User: This 80-residue minibinder is designed against a cysteine-rich CPCC domain-containing protein from Bacillota.

Target: MGYRCLCCGYLTLPVPDREAIGYICPVCFWENDVFLKKYTHKSACNRSLTLQEGEKNFIKFGACQERLVQYVREPKEEEIPPYYS

Starting design: SRDFEIFRIYYKIEETGRVDTEEAVRFLENLETDNPEVNALKEKFLSLKDLQSKEAIETLKEILKLLMIERKEEKIKALQ

Predicted complex (target, then binder):
Amino acid sequence: MGYRCLCCGYLTLPVPDREAIGYICPVCFWENDVFLKKYTHKSACNRSLTLQEGEKNFIKFGACQERLVQYVREPKEEEIPPYYS
Amino acid sequence: SRDFEIFRIYYKIEETGRVDTEEAVRFLENLETDNPEVNALKEKFLSLKDLQSKEAIETLKEILKLLMIERKEEKIKALQ
Repeated sequence: MGYRCLCCGYLTLPVPDREAIGYICPVCFWENDVFLKKYTHKSACNRSLTLQEGEKNFIKFGACQERLVQYVREPKEEEIPPYYS
Repeated sequence: SRDFEIFRIYYKIEETGRVDTEEAVRFLENLETDNPEVNALKEKFLSLKDLQSKEAIETLKEILKLLMIERKEEKIKALQ
């Protein structure tokens, strides 16, 4: 069972987000940044995007950054939260 | 981990406006990279007279940002 990615919401993290230092979500390609305290704070490792912006980009393009869309994959069945489907 | 140390040093500077100079020098002296841009900036930082100057802070932040980018590109390449 995976843990929730803060950007796309799928259960892709191998550990809780506060422990997933530098892990890249395979579904949205957000790099987990354990020092972000707020949804609106800029993430240096994600080209200064906020989680809010990354989420909007994922909805619009299918990845947290448009340039990364070629690298993502669809979530696996076990990565989809029960209440999401 | 290296990601944790890179992120921590960067965000500490962002929060405080200051450099922990002993920590920064130790980090840079133990840094292993072939990236010539990073190595040039490392030499620049270590040669500065005042490691709390505006120039020193901006140089260190640029090093850390380049390392974040480099490590993400390496992770992406490894996933291909």

How does it sit?

Reply: Two helices meet the target. From binder helix 1, F4, F7, R8 and Y11 gather around target F35, Y10 touches target A44, and Y11 hydrogen-bonds to target D33 and the A44 backbone. From helix 4, M68 rests on target A44 and C45, while K72, K75, I76 and L79 cover target I24, F29, E31 and Y71. All structures and binding outcomes here are computed, not measured.

User: The first trial is D3->V, in helix 1. What happens?

Reply: The swap is predicted to weaken binding. D3 sits near target E31, so removing a like charge might seem helpful, but the variant cannot be placed reliably and the contacts offer no explanation. The starting design remains the current lead.

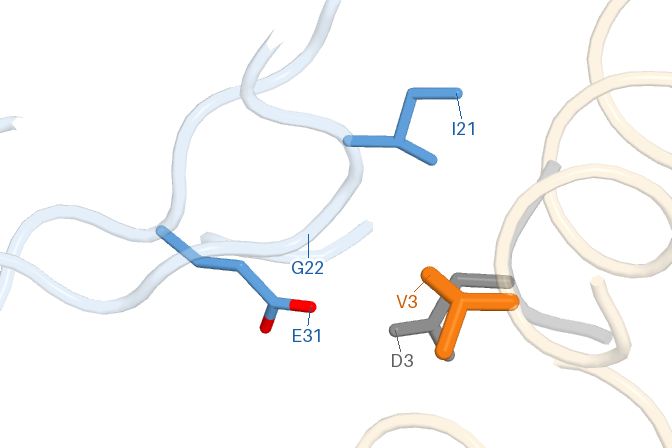
Binder D3->V near target I21, G22 and E31, with the old side chain gray, the new one orange and target residues blue. Each close-up shows one of several predicted models, with close polar atoms joined by dashes; the text goes by what most predictions agree on, which may be fewer bonds.

User: What about F4->Y with K72->F, one in each contacting helix?

Reply: Together they are predicted to strengthen binding greatly, and both enter the current lead. Y4 keeps the old contacts with target I21 and F35. F72 gives up lysine's hydrogen bonds to target N46 and the F29 backbone, still touches I24 and E31, and reaches target L68. A ring plausibly suits this partly hydrophobic patch, though this trial cannot divide the credit.

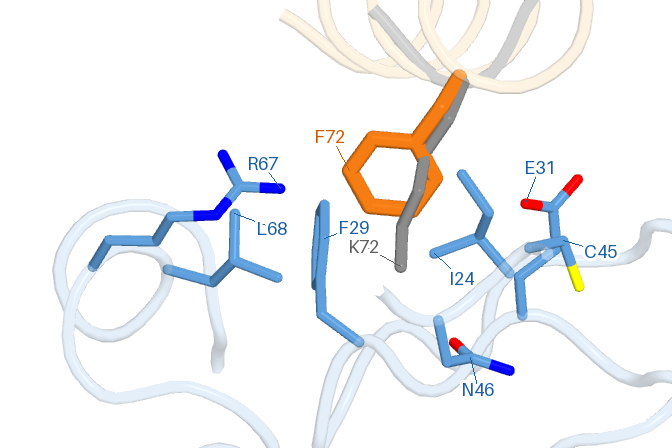
Binder K72->F among target I24, F29, E31, N46 and L68.

User: And L48->M in a loop, plus K65->L in helix 4?

Reply: This pair is computed to be favorable and is carried forward. Position 48 has no lasting target contact either way. L65 grazes target A44, which K65 did not, and binder Y11 now lies against A44 too. A more nonpolar rim around that alanine may help, but neither swap is tested alone.

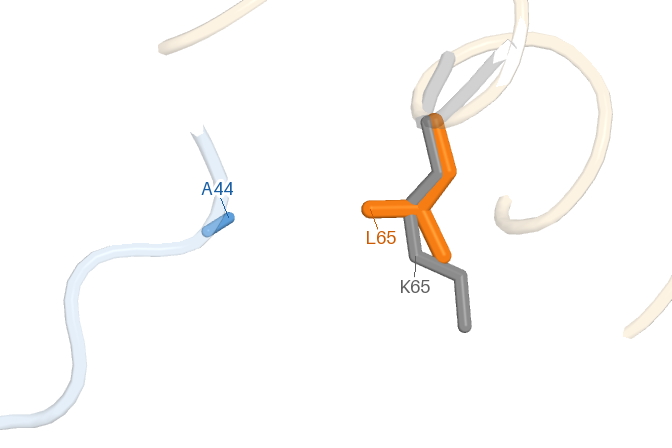
Binder K65->L beside target A44.

User: How does I69->E, in helix 4, fare?

Reply: Predicted binding strengthens, so E69 joins the current lead. Isoleucine made no consistent contact, whereas glutamate lies along target R47 and forms a salt bridge with it, the likely source of the gain. Another bridge appears between binder E15 and target K37.

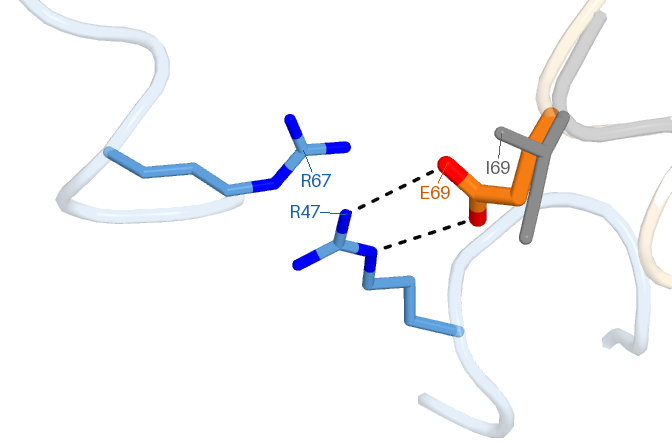
Binder I69->E with target R47 and R67.

User: Next, R8->K in helix 1 and V19->I in a loop?

Reply: Predicted binding is essentially unchanged, and neither is kept. Lysine leans on target F35 as arginine did, both offering a long carbon stem, and position 19 stays off the interface.

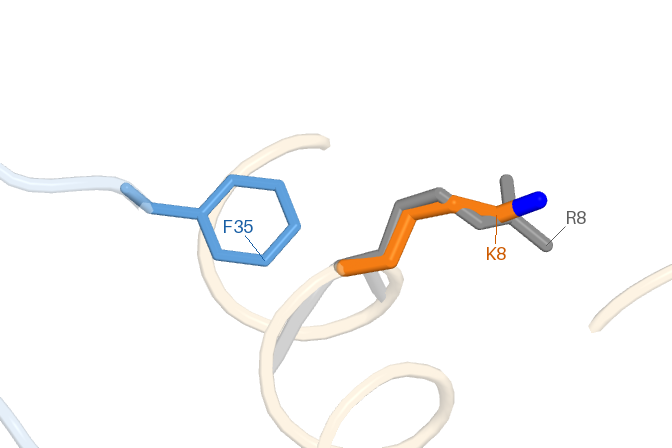
Binder R8->K beside target F35.

User: What do Y4->K and F72->T do?

Reply: They are computed to be strongly unfavorable, and the current lead stands. K4 still touches target I21 but loses F35. T72 hydrogen-bonds to target E31 but no longer covers I24 or L68. Losing two rings probably leaves too little nonpolar contact, although their shares cannot be separated.

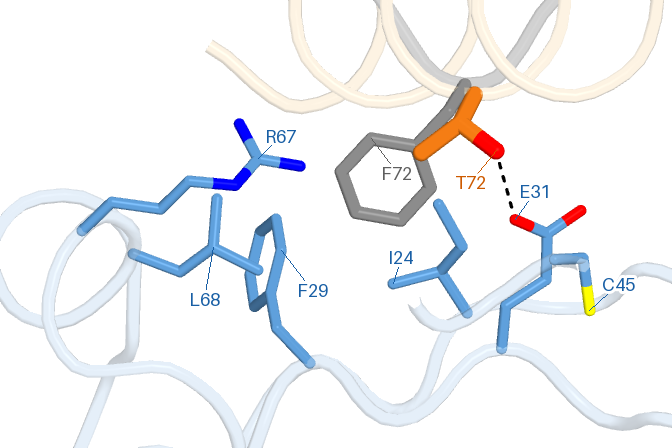
Binder F72->T among target I24, E31 and L68.

User: And Y10->L together with K75->A?

Reply: Binding is predicted to weaken sharply, so both are dropped. Y10 rested on target A44. K75 lay against target I24, hydrogen-bonded to the G22 backbone and formed a salt bridge with E31. Alanine cannot make those polar links, a plausible cause, but the variant's placement is too uncertain to read new contacts.

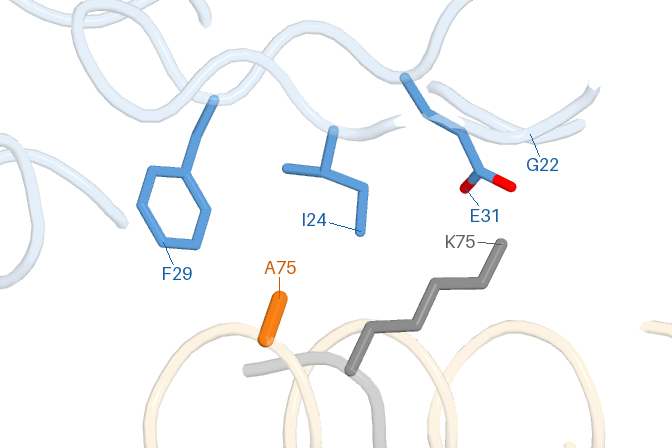
Binder K75->A near target G22, I24 and E31.

User: What about F72->L alone?

Reply: It is computed to be highly unfavorable, and F72 stays. Leucine touches target F29 and L68 but loses I24 and E31. Nearby contacts rearrange: binder K75 loses its bond to target G22, while binder R71 engages G22 and E31. Hydrophobicity alone seems insufficient here, and the ring's size and flat shape probably matter.

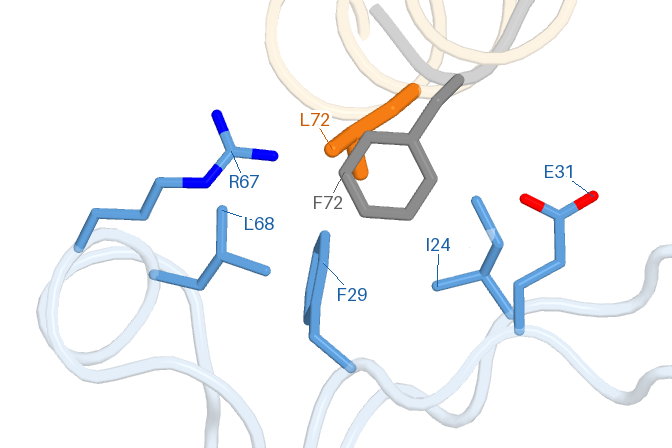
Binder F72->L among target I24, F29, E31 and L68.

User: And F72->N?

Reply: This is also predicted to weaken binding, though less than leucine, and it is set aside. Like threonine, asparagine hydrogen-bonds to target E31 while giving up I24 and L68. That bond may offset some of the loss, but apparently cannot replace the ring.

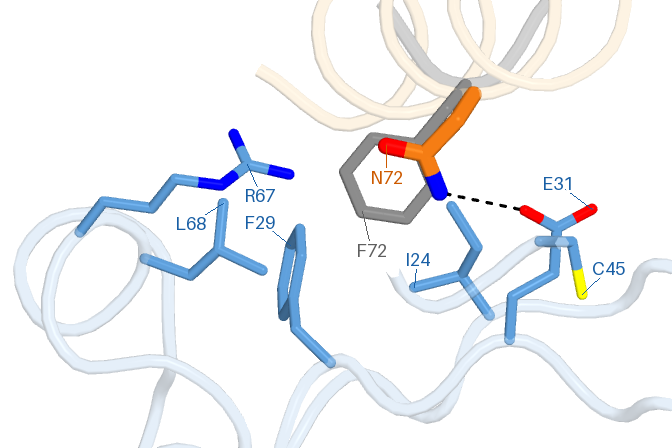
Binder F72->N among target I24, E31 and L68.

User: How about Y4->T with K75->E?

Reply: The prediction is much weaker binding, leaving the current lead in place. No dependable arrangement emerges, so any reason is an inference. Threonine removes the ring from target I21 and F35, and glutamate puts a negative charge where lysine paired with target E31.

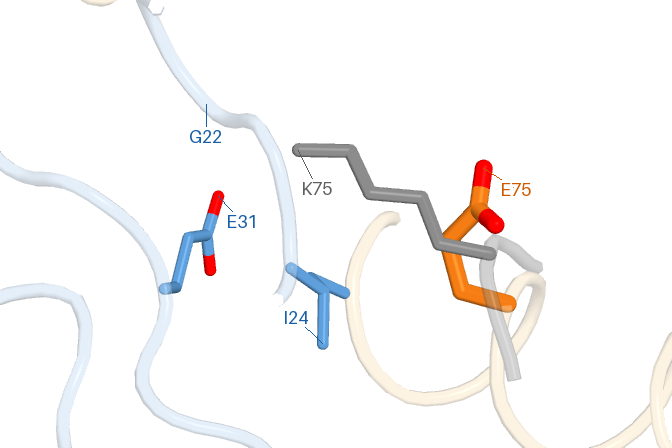
Binder K75->E near target G22, I24 and E31.

User: What comes of R8->E and K75->W?

Reply: The pair is computed to be very unfavorable and is discarded. E8 still touches target F35. W75 spreads over target Y23, I24 and F29 but lacks lysine's links to G22 and E31, and binder F72 loses target L68. Extra bulk seems a poor trade for those links, though E8 may contribute.

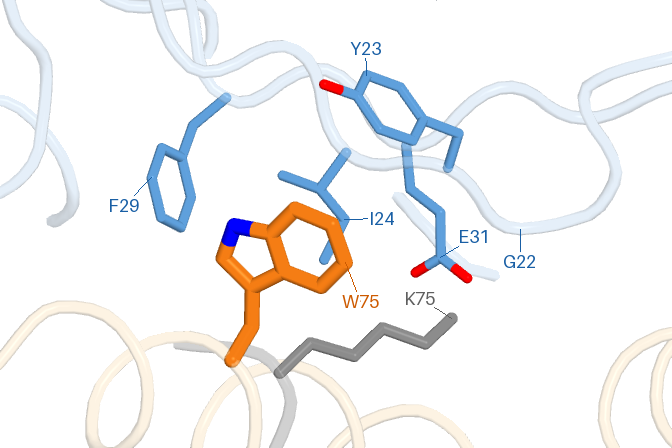
Binder K75->W among target G22, Y23, I24, F29 and E31.

User: And K75->R with L79->V, both in helix 4?

Reply: These are predicted to weaken binding substantially, so neither is adopted. R75 keeps the charge and touches target I24, but its polar partners G22 and E31 pass to binder R71. The shorter V79 retains target F29 and loses I24, which leucine reached. Positive charge alone may not suffice at 75, but valine could also be responsible.

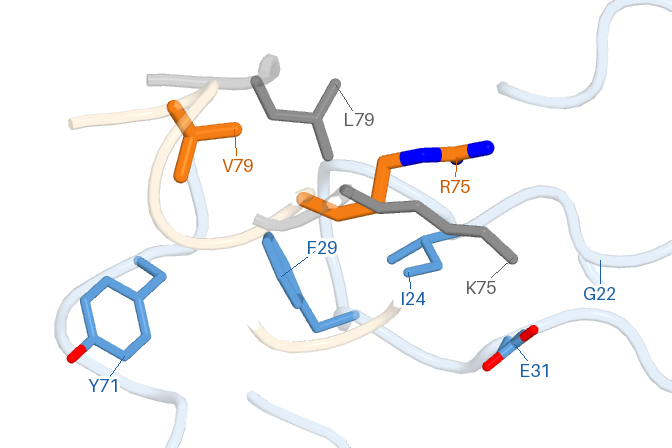
Binder K75->R and L79->V near target G22, I24, F29 and E31.

User: What about Y4->H and F7->M, in helix 1?

Reply: The computed effect is roughly neutral, and the current lead is unchanged. Histidine's ring keeps target I21 and F35. Methionine retains target F35 and C45, losing phenylalanine's contact with G22. This patch seems to accept other side chains that cover similar ground.

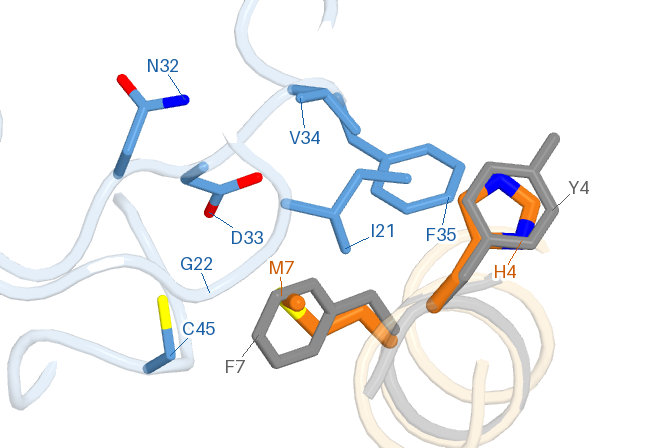
Binder Y4->H and F7->M near target I21, G22, F35 and C45.

User: How do Y11->D and K75->I fare?

Reply: A large loss of binding is predicted, and both are left behind. D11 keeps target F35 and gains a salt bridge with K37, but forfeits tyrosine's contacts and hydrogen bonds with D33 and A44. I75 retains only target I24. Each swap removes a polar anchor, so either could explain the drop.

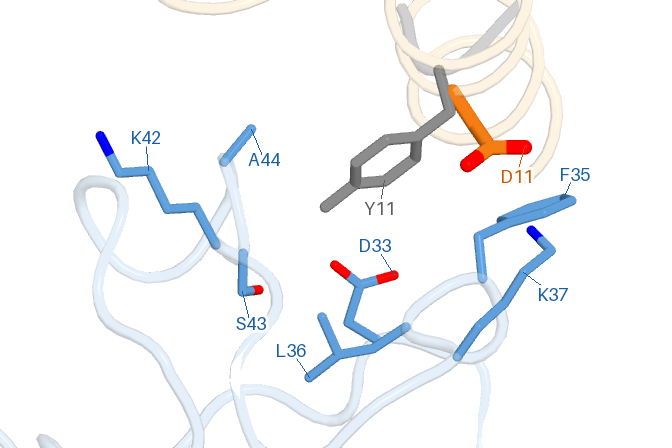
Binder Y11->D among target D33, F35, K37 and A44.

User: And F7->Y with E73->P?

Reply: They are computed to be strongly unfavorable and are not kept. F7 nestled against target G22, F35 and C45, and E73 formed a salt bridge with target R67. The added hydroxyl might crowd that site, and proline could distort helix 4 as well as remove the bridge. The modelled placement is too doubtful to tell.

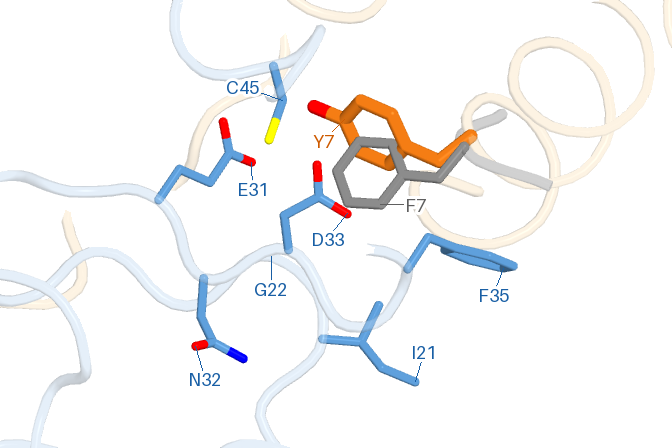
Binder F7->Y, laid onto the earlier design's pose, near target G22, F35 and C45.

User: What do R8->G and I76->L do?

Reply: Predicted binding hardly moves, so the current lead holds. G8 only brushes target F35, while L76 covers target F29 and Y71 as isoleucine did. Despite some shifting of helix 1 contacts, arginine's stem looks dispensable, and either branched side chain appears to suit 76.

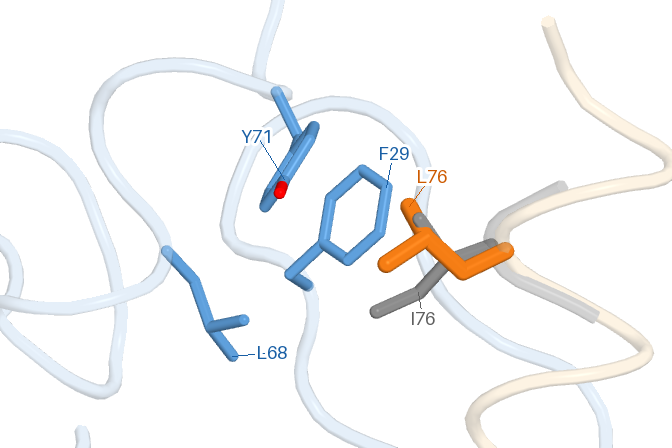
Binder I76->L near target F29, L68 and Y71.

User: And E15->Q, in helix 1?

Reply: It is computed to be about neutral and is not carried forward. Glutamine loses the salt bridge to target K37, suggesting that this bridge adds little, and that the earlier gain from E69 owes more to target R47.

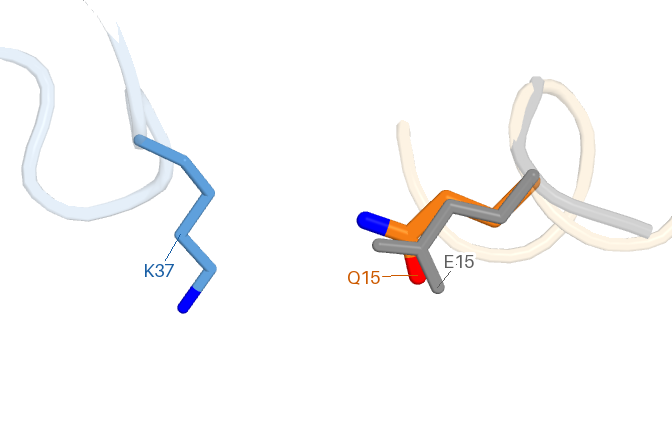
Binder E15->Q near target K37.

User: Which design comes out best overall?

Reply: The one from trial 4, carrying F4->Y, L48->M, K65->L, I69->E and K72->F. It is predicted to bind far more strongly than the start, with a confidently modelled interface.

Final design: SRDYEIFRIYYKIEETGRVDTEEAVRFLENLETDNPEVNALKEKFLSMKDLQSKEAIETLKEILLLLMEERFEEKIKALQ

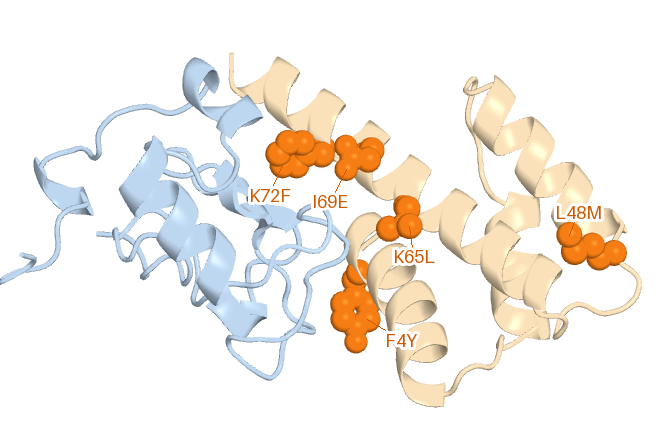
The final complex, with the target pale blue, the binder pale orange and side chains that differ from the start as orange spheres.

User: So what does this target want from a binder?

Reply: In helix 4, the predictions favor phenylalanine at 72 against target I24, E31 and L68, and glutamate at 69 facing target R47. Single swaps support both. They also favor lysine at 75, reaching target G22 and E31: every replacement accompanies a large predicted loss, though always alongside another swap. Nonpolar side chains at binder 65, 68, 76 and 79 complete this face.

In helix 1, the predictions favor a ring at 4 and phenylalanine or methionine at 7 around target F35, with Y11 bonding to target D33 and A44, although this evidence comes from paired swaps. Binder positions 8, 15 and 19 look tolerant.

They argue against valine at 3, leucine or small polar residues at 72, and giving up the polar links at 11 and 75. Proline within helix 4 is also suspect. A new hydrogen bond or salt bridge is no guarantee of stronger predicted binding when it displaces a well-fitted ring.